The target is the Dam-replacing domain protein from bacteria, or possibly one domain of it: MEVEKRGWTLDVLQVVQSLGKMEFTLADVYAHAGSLAKLHPHNRHVRDKIRQQLQVLRDMGLLEFLGGGSYRLP

The starting nanobody, numbered sequentially along its chain: QVQLVESGGGPVEAGGSLRLSCAASGRTPSIYALAWFRQAPGKEREFLSVLRWGTLITSIADSVKGRFTMSRDPAKITVYLQMNGLKPEDTAVYYCAAIGFRGYGGNRPRRINGDWGQGTQVTVSS

Co-folded model of the target and the binder:
């Protein structure tokens, strides 16, 4: 069993910041799924992981859910 | 660069308690939040808790709610994770993460910087 050595949460945060937008959509983040897959080569469910990590970022107070796959930076 | 040093890990019997510390040192920019994560063998790194430095608001993952609590030392940039009722499934390397702003604020989004600590091992035996 291969062990993932890199934390997802901060990598997804970096992607979100790279969008340069105060409001963004799930599709905006999915456009970077290839980059995240390269950083995390052992995960084959990258889009599911992105959604999970956006929830973690919300819980950390680093973004707000607007509903319908839309998000806002605080 | 900020440096994060986790400590307080070690072996513990099931039902026991440990208190982990994460101390930030070096160049400490405007810290927004400090967080705890863990990584069990063969698993991905899991969010446990966060403390937002300026507001003292904390959030804790449902999986450890009621057993783990997070706090800080107001005299220095240090946070703690108090872990009670430990179970073998809590065995993991525990990591601290620091989230800070880099650059200038104002009318533009500030750059966000995230850093991981090196981790401290917690081993819970039955």
């Amino acid at each position: 069993m291969e062990v993932e050595k890199r934390g997802w949460t901060l990598d997804v945060l970096q992607v979100v910041q790279s969008l340069g937008k105060m409001e963004f959509t799930l599709a905006d983040v999915y456009a970077h799924a290839g980059s995240l897959a390269k950083l995390h080569p052992h995960n084959r469910h990258v889009r599911d992981k992105i959604r999970q990590q956006l929830q973690v970022l919300r819980d950390m107070g680093l973004l707000e859910f607007l509903g319908g796959g839309s998000y806002r930076l605080p | 660069q900020v440096q994060l040093v986790e400590s307080g890990g070690g072996p513990v019997e099931a039902g026991g308690s440990l208190r982990l510390s994460c101390a930030a040192s070096g160049r400490t920019p405007s810290i927004y939040a400090l967080a705890w994560f863990r990584q069990a063998p063969g698993k991905e790194r899991e969010f446990l808790s966060v403390l937002r430095w300026g507001t003292l608001i904390t959030s804790i993952a449902d999986s450890v709610k009621g057993r783990f609590t997070m706090s800080r030392d107001p005299a220095k940039i240090t946070v703690y994770l108090q872990m009670n009722g430990l179970k073998p499934e809590d065995t993991a390397v525990y990591y601290c993460a620091a989230i800070g702003f880099r650059g200038y604020g104002g009318n533009r989004p500030r750059r966000i910087n995230g850093d991981w600590g090196q981790g401290t091992q917690v081993t819970v035996s039955s």

All structures and outcomes here were computed rather than measured, with each effect judged by comparing predicted interfaces.

The first candidate was R110P, in the binder's CDR3, where Arg110 only grazed the target's Gln17. The result was a large predicted loss, and the binder could no longer be placed with confidence. So faint a contact does not explain the drop, though proline restricts the backbone and may have disturbed the loop in this design.

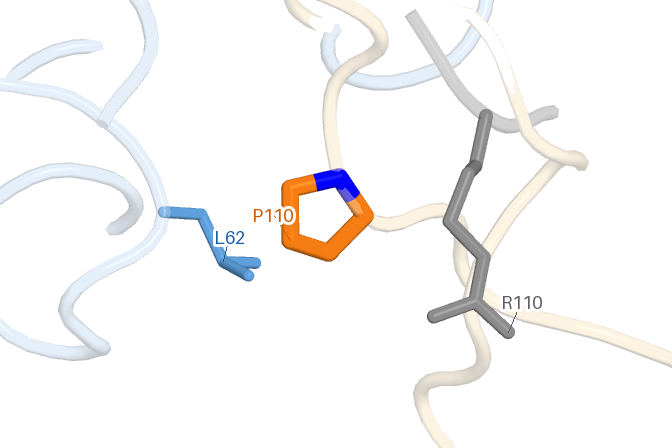
R110P near the target's Leu62, with the variant laid onto the earlier pose, the old side chain in gray, the new one in orange and target residues in blue. Dashes in these pictures mark polar contacts in a single prediction; a bond that most other predictions lack is treated as absent in the text.

Also in CDR3, I99G replaced an isoleucine that rested against the target's Leu62. Computed binding went down sharply, again without a reliable pose. Glycine has no side chain, so it probably left a hydrophobic gap and loosened the base of the loop.

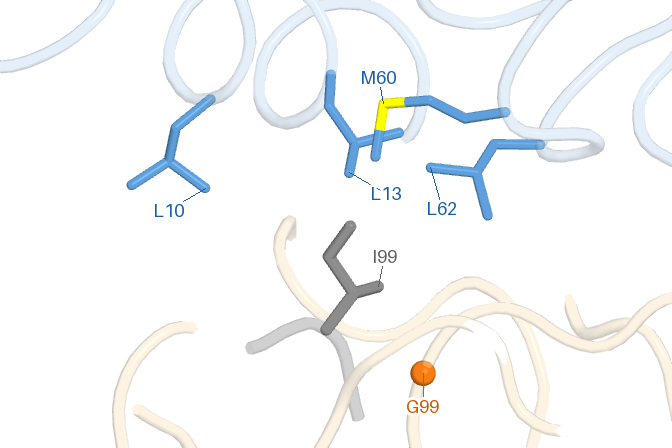
I99G with the target's Leu10, Leu13, Met60 and Leu62.

G114F changed a CDR3 glycine that lay just within reach of the target's Leu10. This candidate was expected to be a stronger binder and became the best design so far. Phe114 packed against Leu10 and Leu13 on a target helix, and the pose shifted. The binder's Glu44 traded a salt bridge with the target's Lys49 for a hydrogen bond to His40, while the binder's Phe101 reached the target's Leu62. The ring likely covered a hydrophobic patch that glycine had left bare.

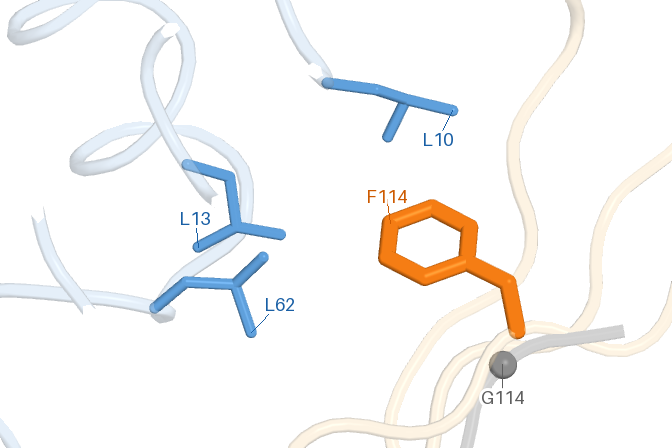
G114F with the target's Leu10, Leu13 and Leu62, the old binder laid onto the new pose.

Building on that design, F101I replaced the CDR3 ring that now touched the target's Leu62 and Pro74. Predicted binding was essentially unchanged, and the replacement was not kept. Ile101 reached both partners, suggesting that an aromatic ring was not required here.

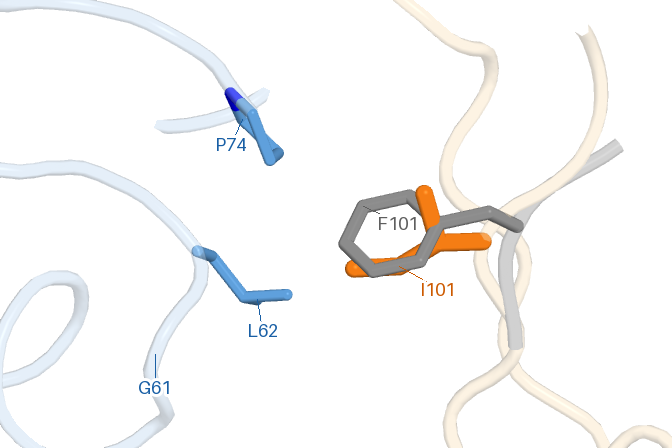
F101I with the target's Gly61, Leu62 and Pro74.

In CDR2, W53L replaced a tryptophan with no consistent contact to the target. Computed binding held steady, so Trp53 stayed. Leucine found no lasting partner either, as might be expected of a position outside the interface.

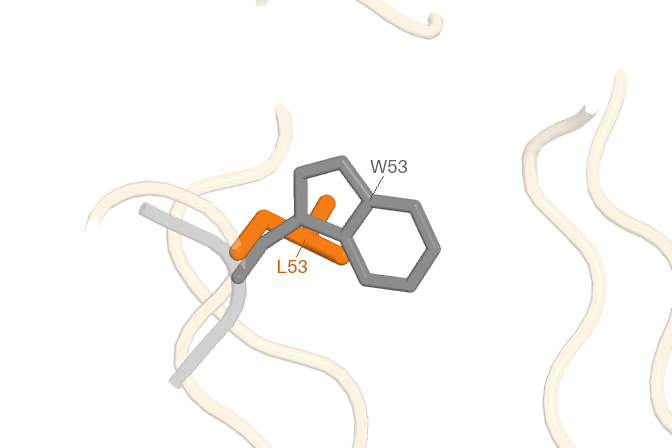
W53L, with no target residue close enough to be drawn.

The next candidate combined R52F+I99G+R110K. Arg52 in CDR2 had leaned on the target's Gly61, Ile99 had met its Leu62, and Arg110 had brushed its Gln17. Predicted binding was greatly reduced, and no dependable pose emerged. I99G had done similar damage alone in the starting design and may have been enough here, so little could be learned about the other two.

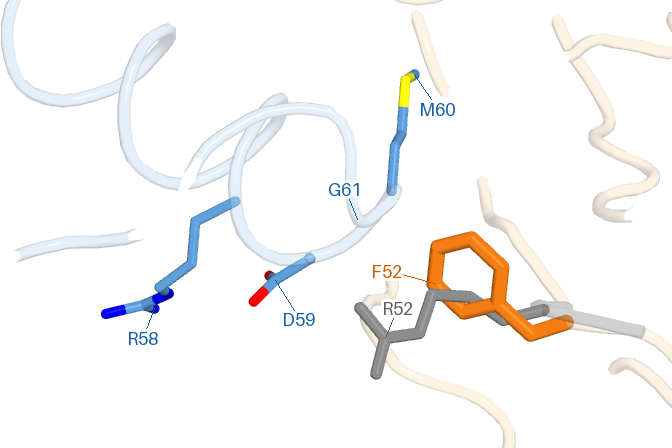
R52F with the target's Arg58, Asp59, Met60 and Gly61, the variant laid onto the earlier pose.

V50P+G106A+F114L involved a CDR2 valine lying against the target's Met60, a CDR3 glycine with no regular partner, and the ring on the target's Leu10 and Leu13. This was expected to be a much weaker binder. Pro50 touched Asp59 as well as Met60 and Ala106 stayed out of contact, while Leu114 kept Leu10 but lost Leu13. Poorer coverage of the helix was a plausible cause, as was a proline distorting the binder's strand, and the two could not be separated.

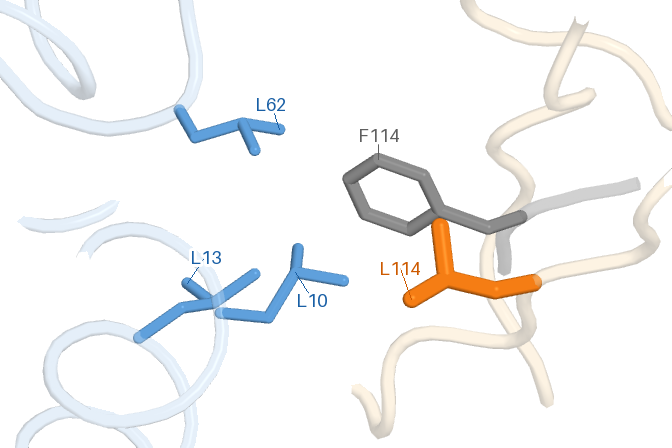
F114L with the target's Leu10, Leu13 and Leu62.

Y32F removed the hydroxyl from a CDR1 tyrosine that packed against the target's Gly61 and hydrogen-bonded to its backbone. There was no real predicted change, and the tyrosine was retained. Phe32 preserved the packing without the hydrogen bond, which therefore seemed to contribute little in this design.

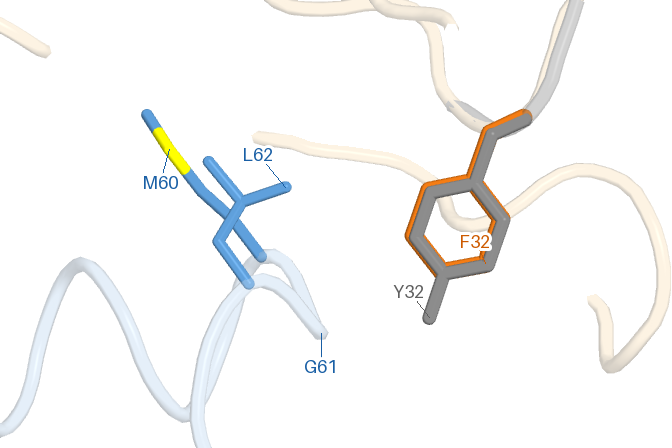
Y32F with the target's Met60, Gly61 and Leu62.

F101L returned to the phenylalanine that met the target's Leu62 and Pro74. Computed binding stayed about level, and the replacement was set aside. Leu101 touched only Pro74, but the binder's Arg110 now packed against that proline too and formed a backbone hydrogen bond with it. The gains and losses may have cancelled out.

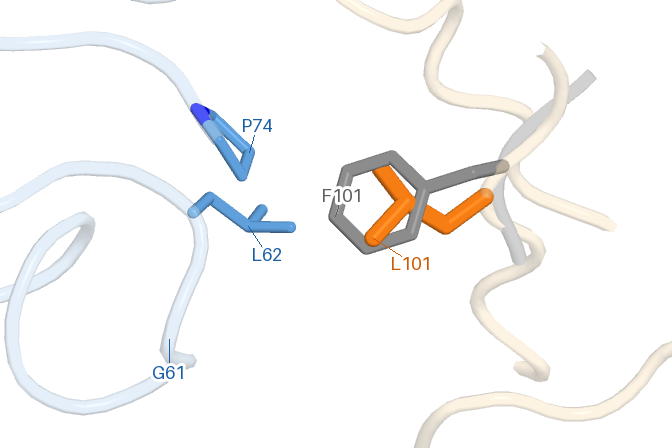
F101L with the target's Gly61, Leu62 and Pro74.

With R110I, the arginine at the edge of the target's Gln17 gave way to a branched hydrophobic residue. A predicted loss followed. Ile110 made the same marginal contact, so the contacts offered no explanation.

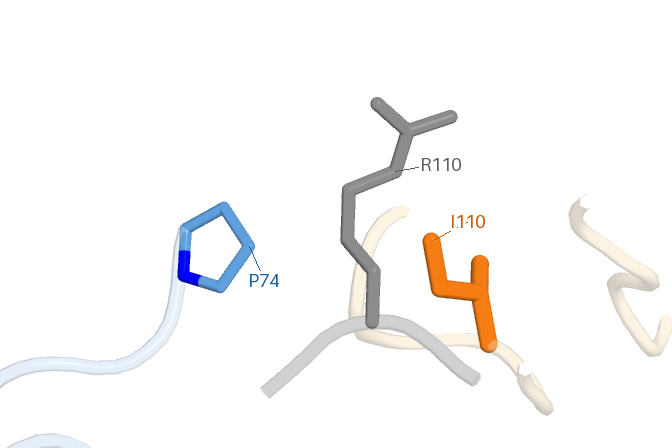
R110I with the target's Pro74.

A33F+R52D+I112V altered a CDR1 alanine with no stable target contact, the arginine on the target's Gly61, and a CDR3 isoleucine that spanned its Leu13, Gln17 and Leu62. Computed binding fell steeply, leaving no trustworthy pose. Phe33 may have crowded the binder's loops, Asp52 may have been repelled by the target's Asp59, and Val112 offered less hydrophobic surface. None could be singled out.

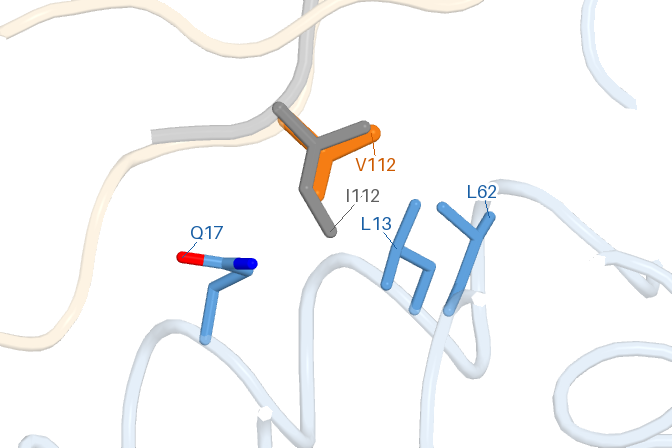
I112V with the target's Leu13, Gln17 and Leu62.

I112Q put a polar side chain in place of that same isoleucine among the target's Leu13, Gln17 and Leu62. Predicted binding was reduced. Gln112 formed a hydrogen bond to Gln17 and still touched Leu62, but it lost Leu13. The new bond apparently did not make up for placing an amide beside leucines.

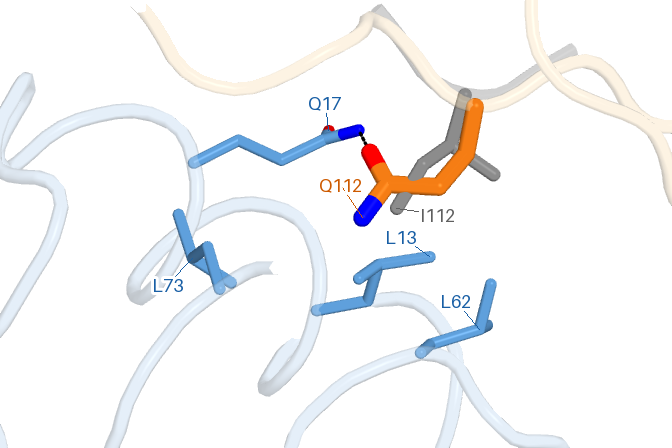
I112Q with the target's Leu13, Gln17, Leu62 and Leu73.

I99M exchanged the isoleucine on the target's Leu62 for a longer, unbranched side chain. The candidate was expected to bind more weakly. Met99 settled against the target's Met60 instead, and the binder's Phe37 lost its own contact with that residue. Together with the glycine result, this suggested that isoleucine's shape mattered as well as its hydrophobicity.

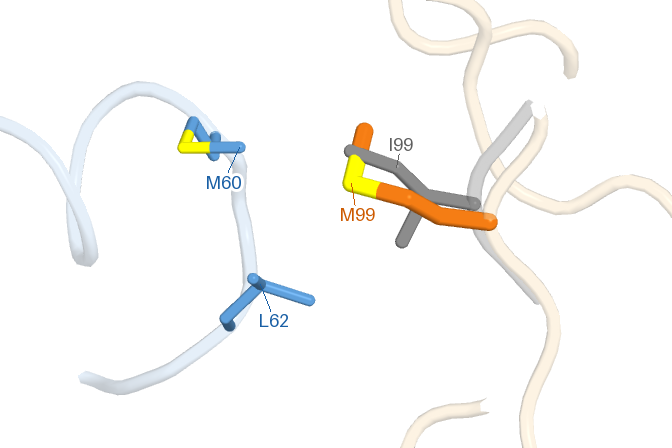
I99M with the target's Met60 and Leu62.

In Y32H+N107S+R110P, the outgoing tyrosine had packed on and hydrogen-bonded to the target's Gly61, while Asn107 and Arg110 in CDR3 had only skimmed its Met22 and Gln17, respectively. Predicted binding was improved, making this the best design so far. His32 stayed against Gly61 and hydrogen-bonded to the backbone of Met60, Ser107 remained peripheral, and Pro110 packed against the target's Pro74. The binder's Val50 and Ile99 also picked up the target's Asp59 and Met60, respectively.

No single replacement could be credited. Still, R110P alone had been very damaging in the starting design, so its effect seemed to depend on its surroundings, perhaps on the pose that came with Phe114 or on the accompanying replacements.

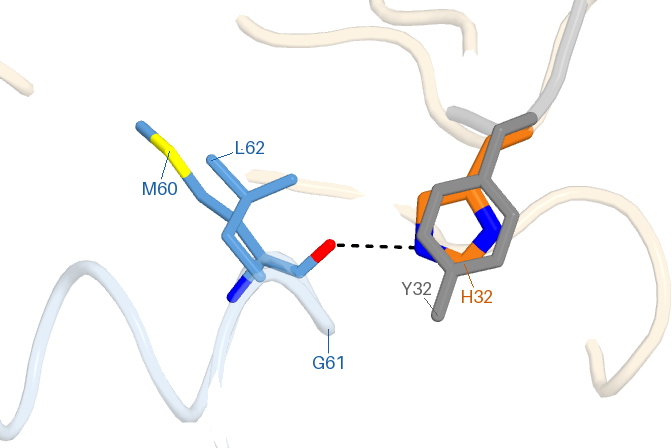
Y32H with the target's Met60, Gly61 and Leu62.

From this new base, F114V shrank the side chain that lay across the target's Leu10, Leu13 and Leu62. The predicted loss was large. Val114 kept only a glancing contact with Leu10 and was probably too short to cover the patch. In line with the glycine and leucine versions, this pointed to a need for bulk at position 114.

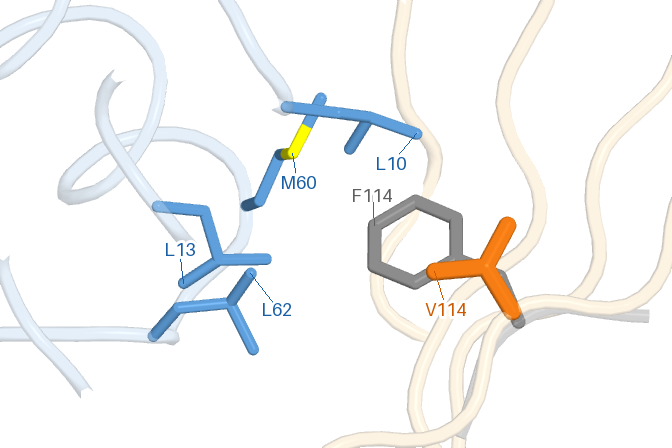
F114V with the target's Leu10, Leu13, Met60 and Leu62.

R52M replaced the CDR2 arginine, which by then packed against the target's Met60 and Gly61. Computed binding went down. Met52 kept both contacts, so lost packing at this position did not account for it. Arginine's positive charge may have suited the target's nearby Asp59, although no salt bridge between them was seen.

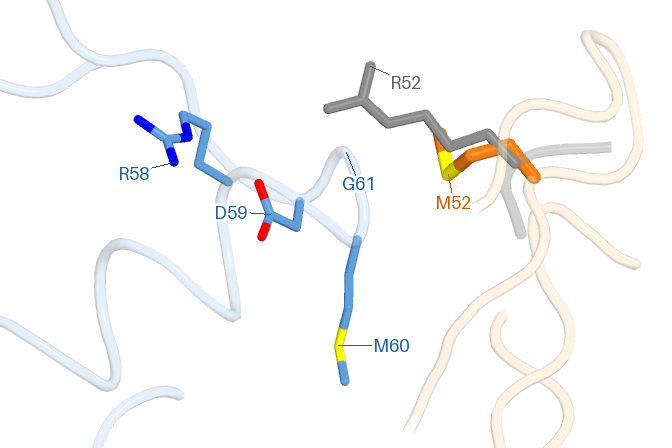
R52M with the target's Arg58, Asp59, Met60 and Gly61.

F101I was tried again, now alongside His32, Ser107 and Pro110, with Phe101 still touching the target's Leu62 and Pro74. This time it brought a predicted gain and was kept. Ile101 contacted only Leu62, while the binder's Tyr104 moved onto Pro74 and its Pro110 took over the target's Leu73 from Pro109. The smaller side chain may have let the altered CDR3 settle more snugly, an advantage it had not offered in the earlier loop.

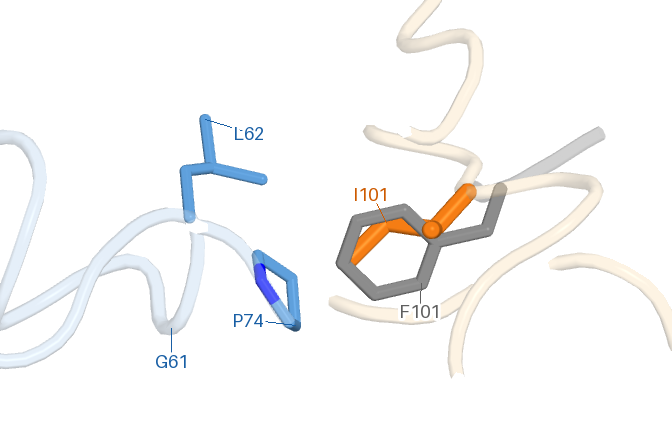
F101I with the target's Gly61, Leu62 and Pro74.

That candidate was the best overall. Carrying Y32H+F101I+N107S+R110P+G114F, it had a confidently modelled interface and was expected to be a much stronger binder than the starting nanobody.

Its sequence: QVQLVESGGGPVEAGGSLRLSCAASGRTPSIHALAWFRQAPGKEREFLSVLRWGTLITSIADSVKGRFTMSRDPAKITVYLQMNGLKPEDTAVYYCAAIGIRGYGGSRPPRINFDWGQGTQVTVSS

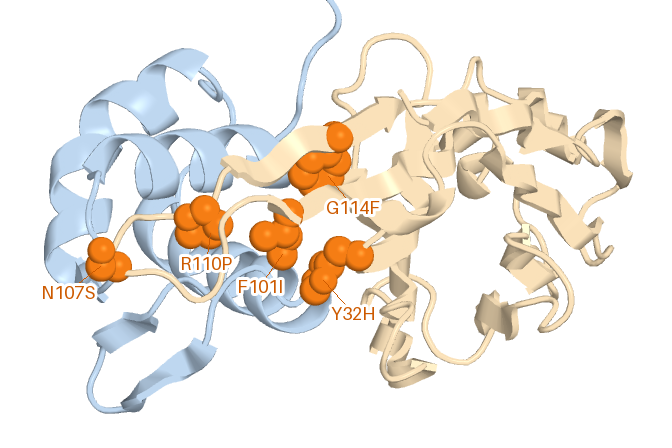
The whole final complex, with the target in pale blue, the binder in pale orange and the side chains that differ from the start as orange spheres.

For this target, the predictions favor close hydrophobic coverage of the patch formed by its Leu10, Leu13, Met60 and Leu62. The clearest preferences on the binder were a large ring at position 114, where phenylalanine reached all four residues, and isoleucine at 99 and 112. The framework residues Phe37, Phe47 and Trp116 bordered the same patch, and Glu44 and Arg45 added polar contacts near the target's N-terminus, but none of these was varied.

Around the target's Asp59, Met60 and Gly61, the predictions favor keeping arginine at binder position 52. Position 32 accepted each ring tried, with histidine hydrogen-bonding to the target's backbone in the final design. Toward the target's Leu62, Leu73 and Pro74, the favored arrangement was Ile101, Tyr104 and Pro110 together. Position 101 tolerated several hydrophobic side chains, and position 53 made little difference.

The predictions argue against a small residue at 114, glycine or methionine at 99, isoleucine at 110, and trading hydrophobic packing at 112 for a hydrogen bond. They also favor judging CDR3 replacements in the design that will carry them, since Pro110 and Ile101 featured in predicted gains only once other positions had changed.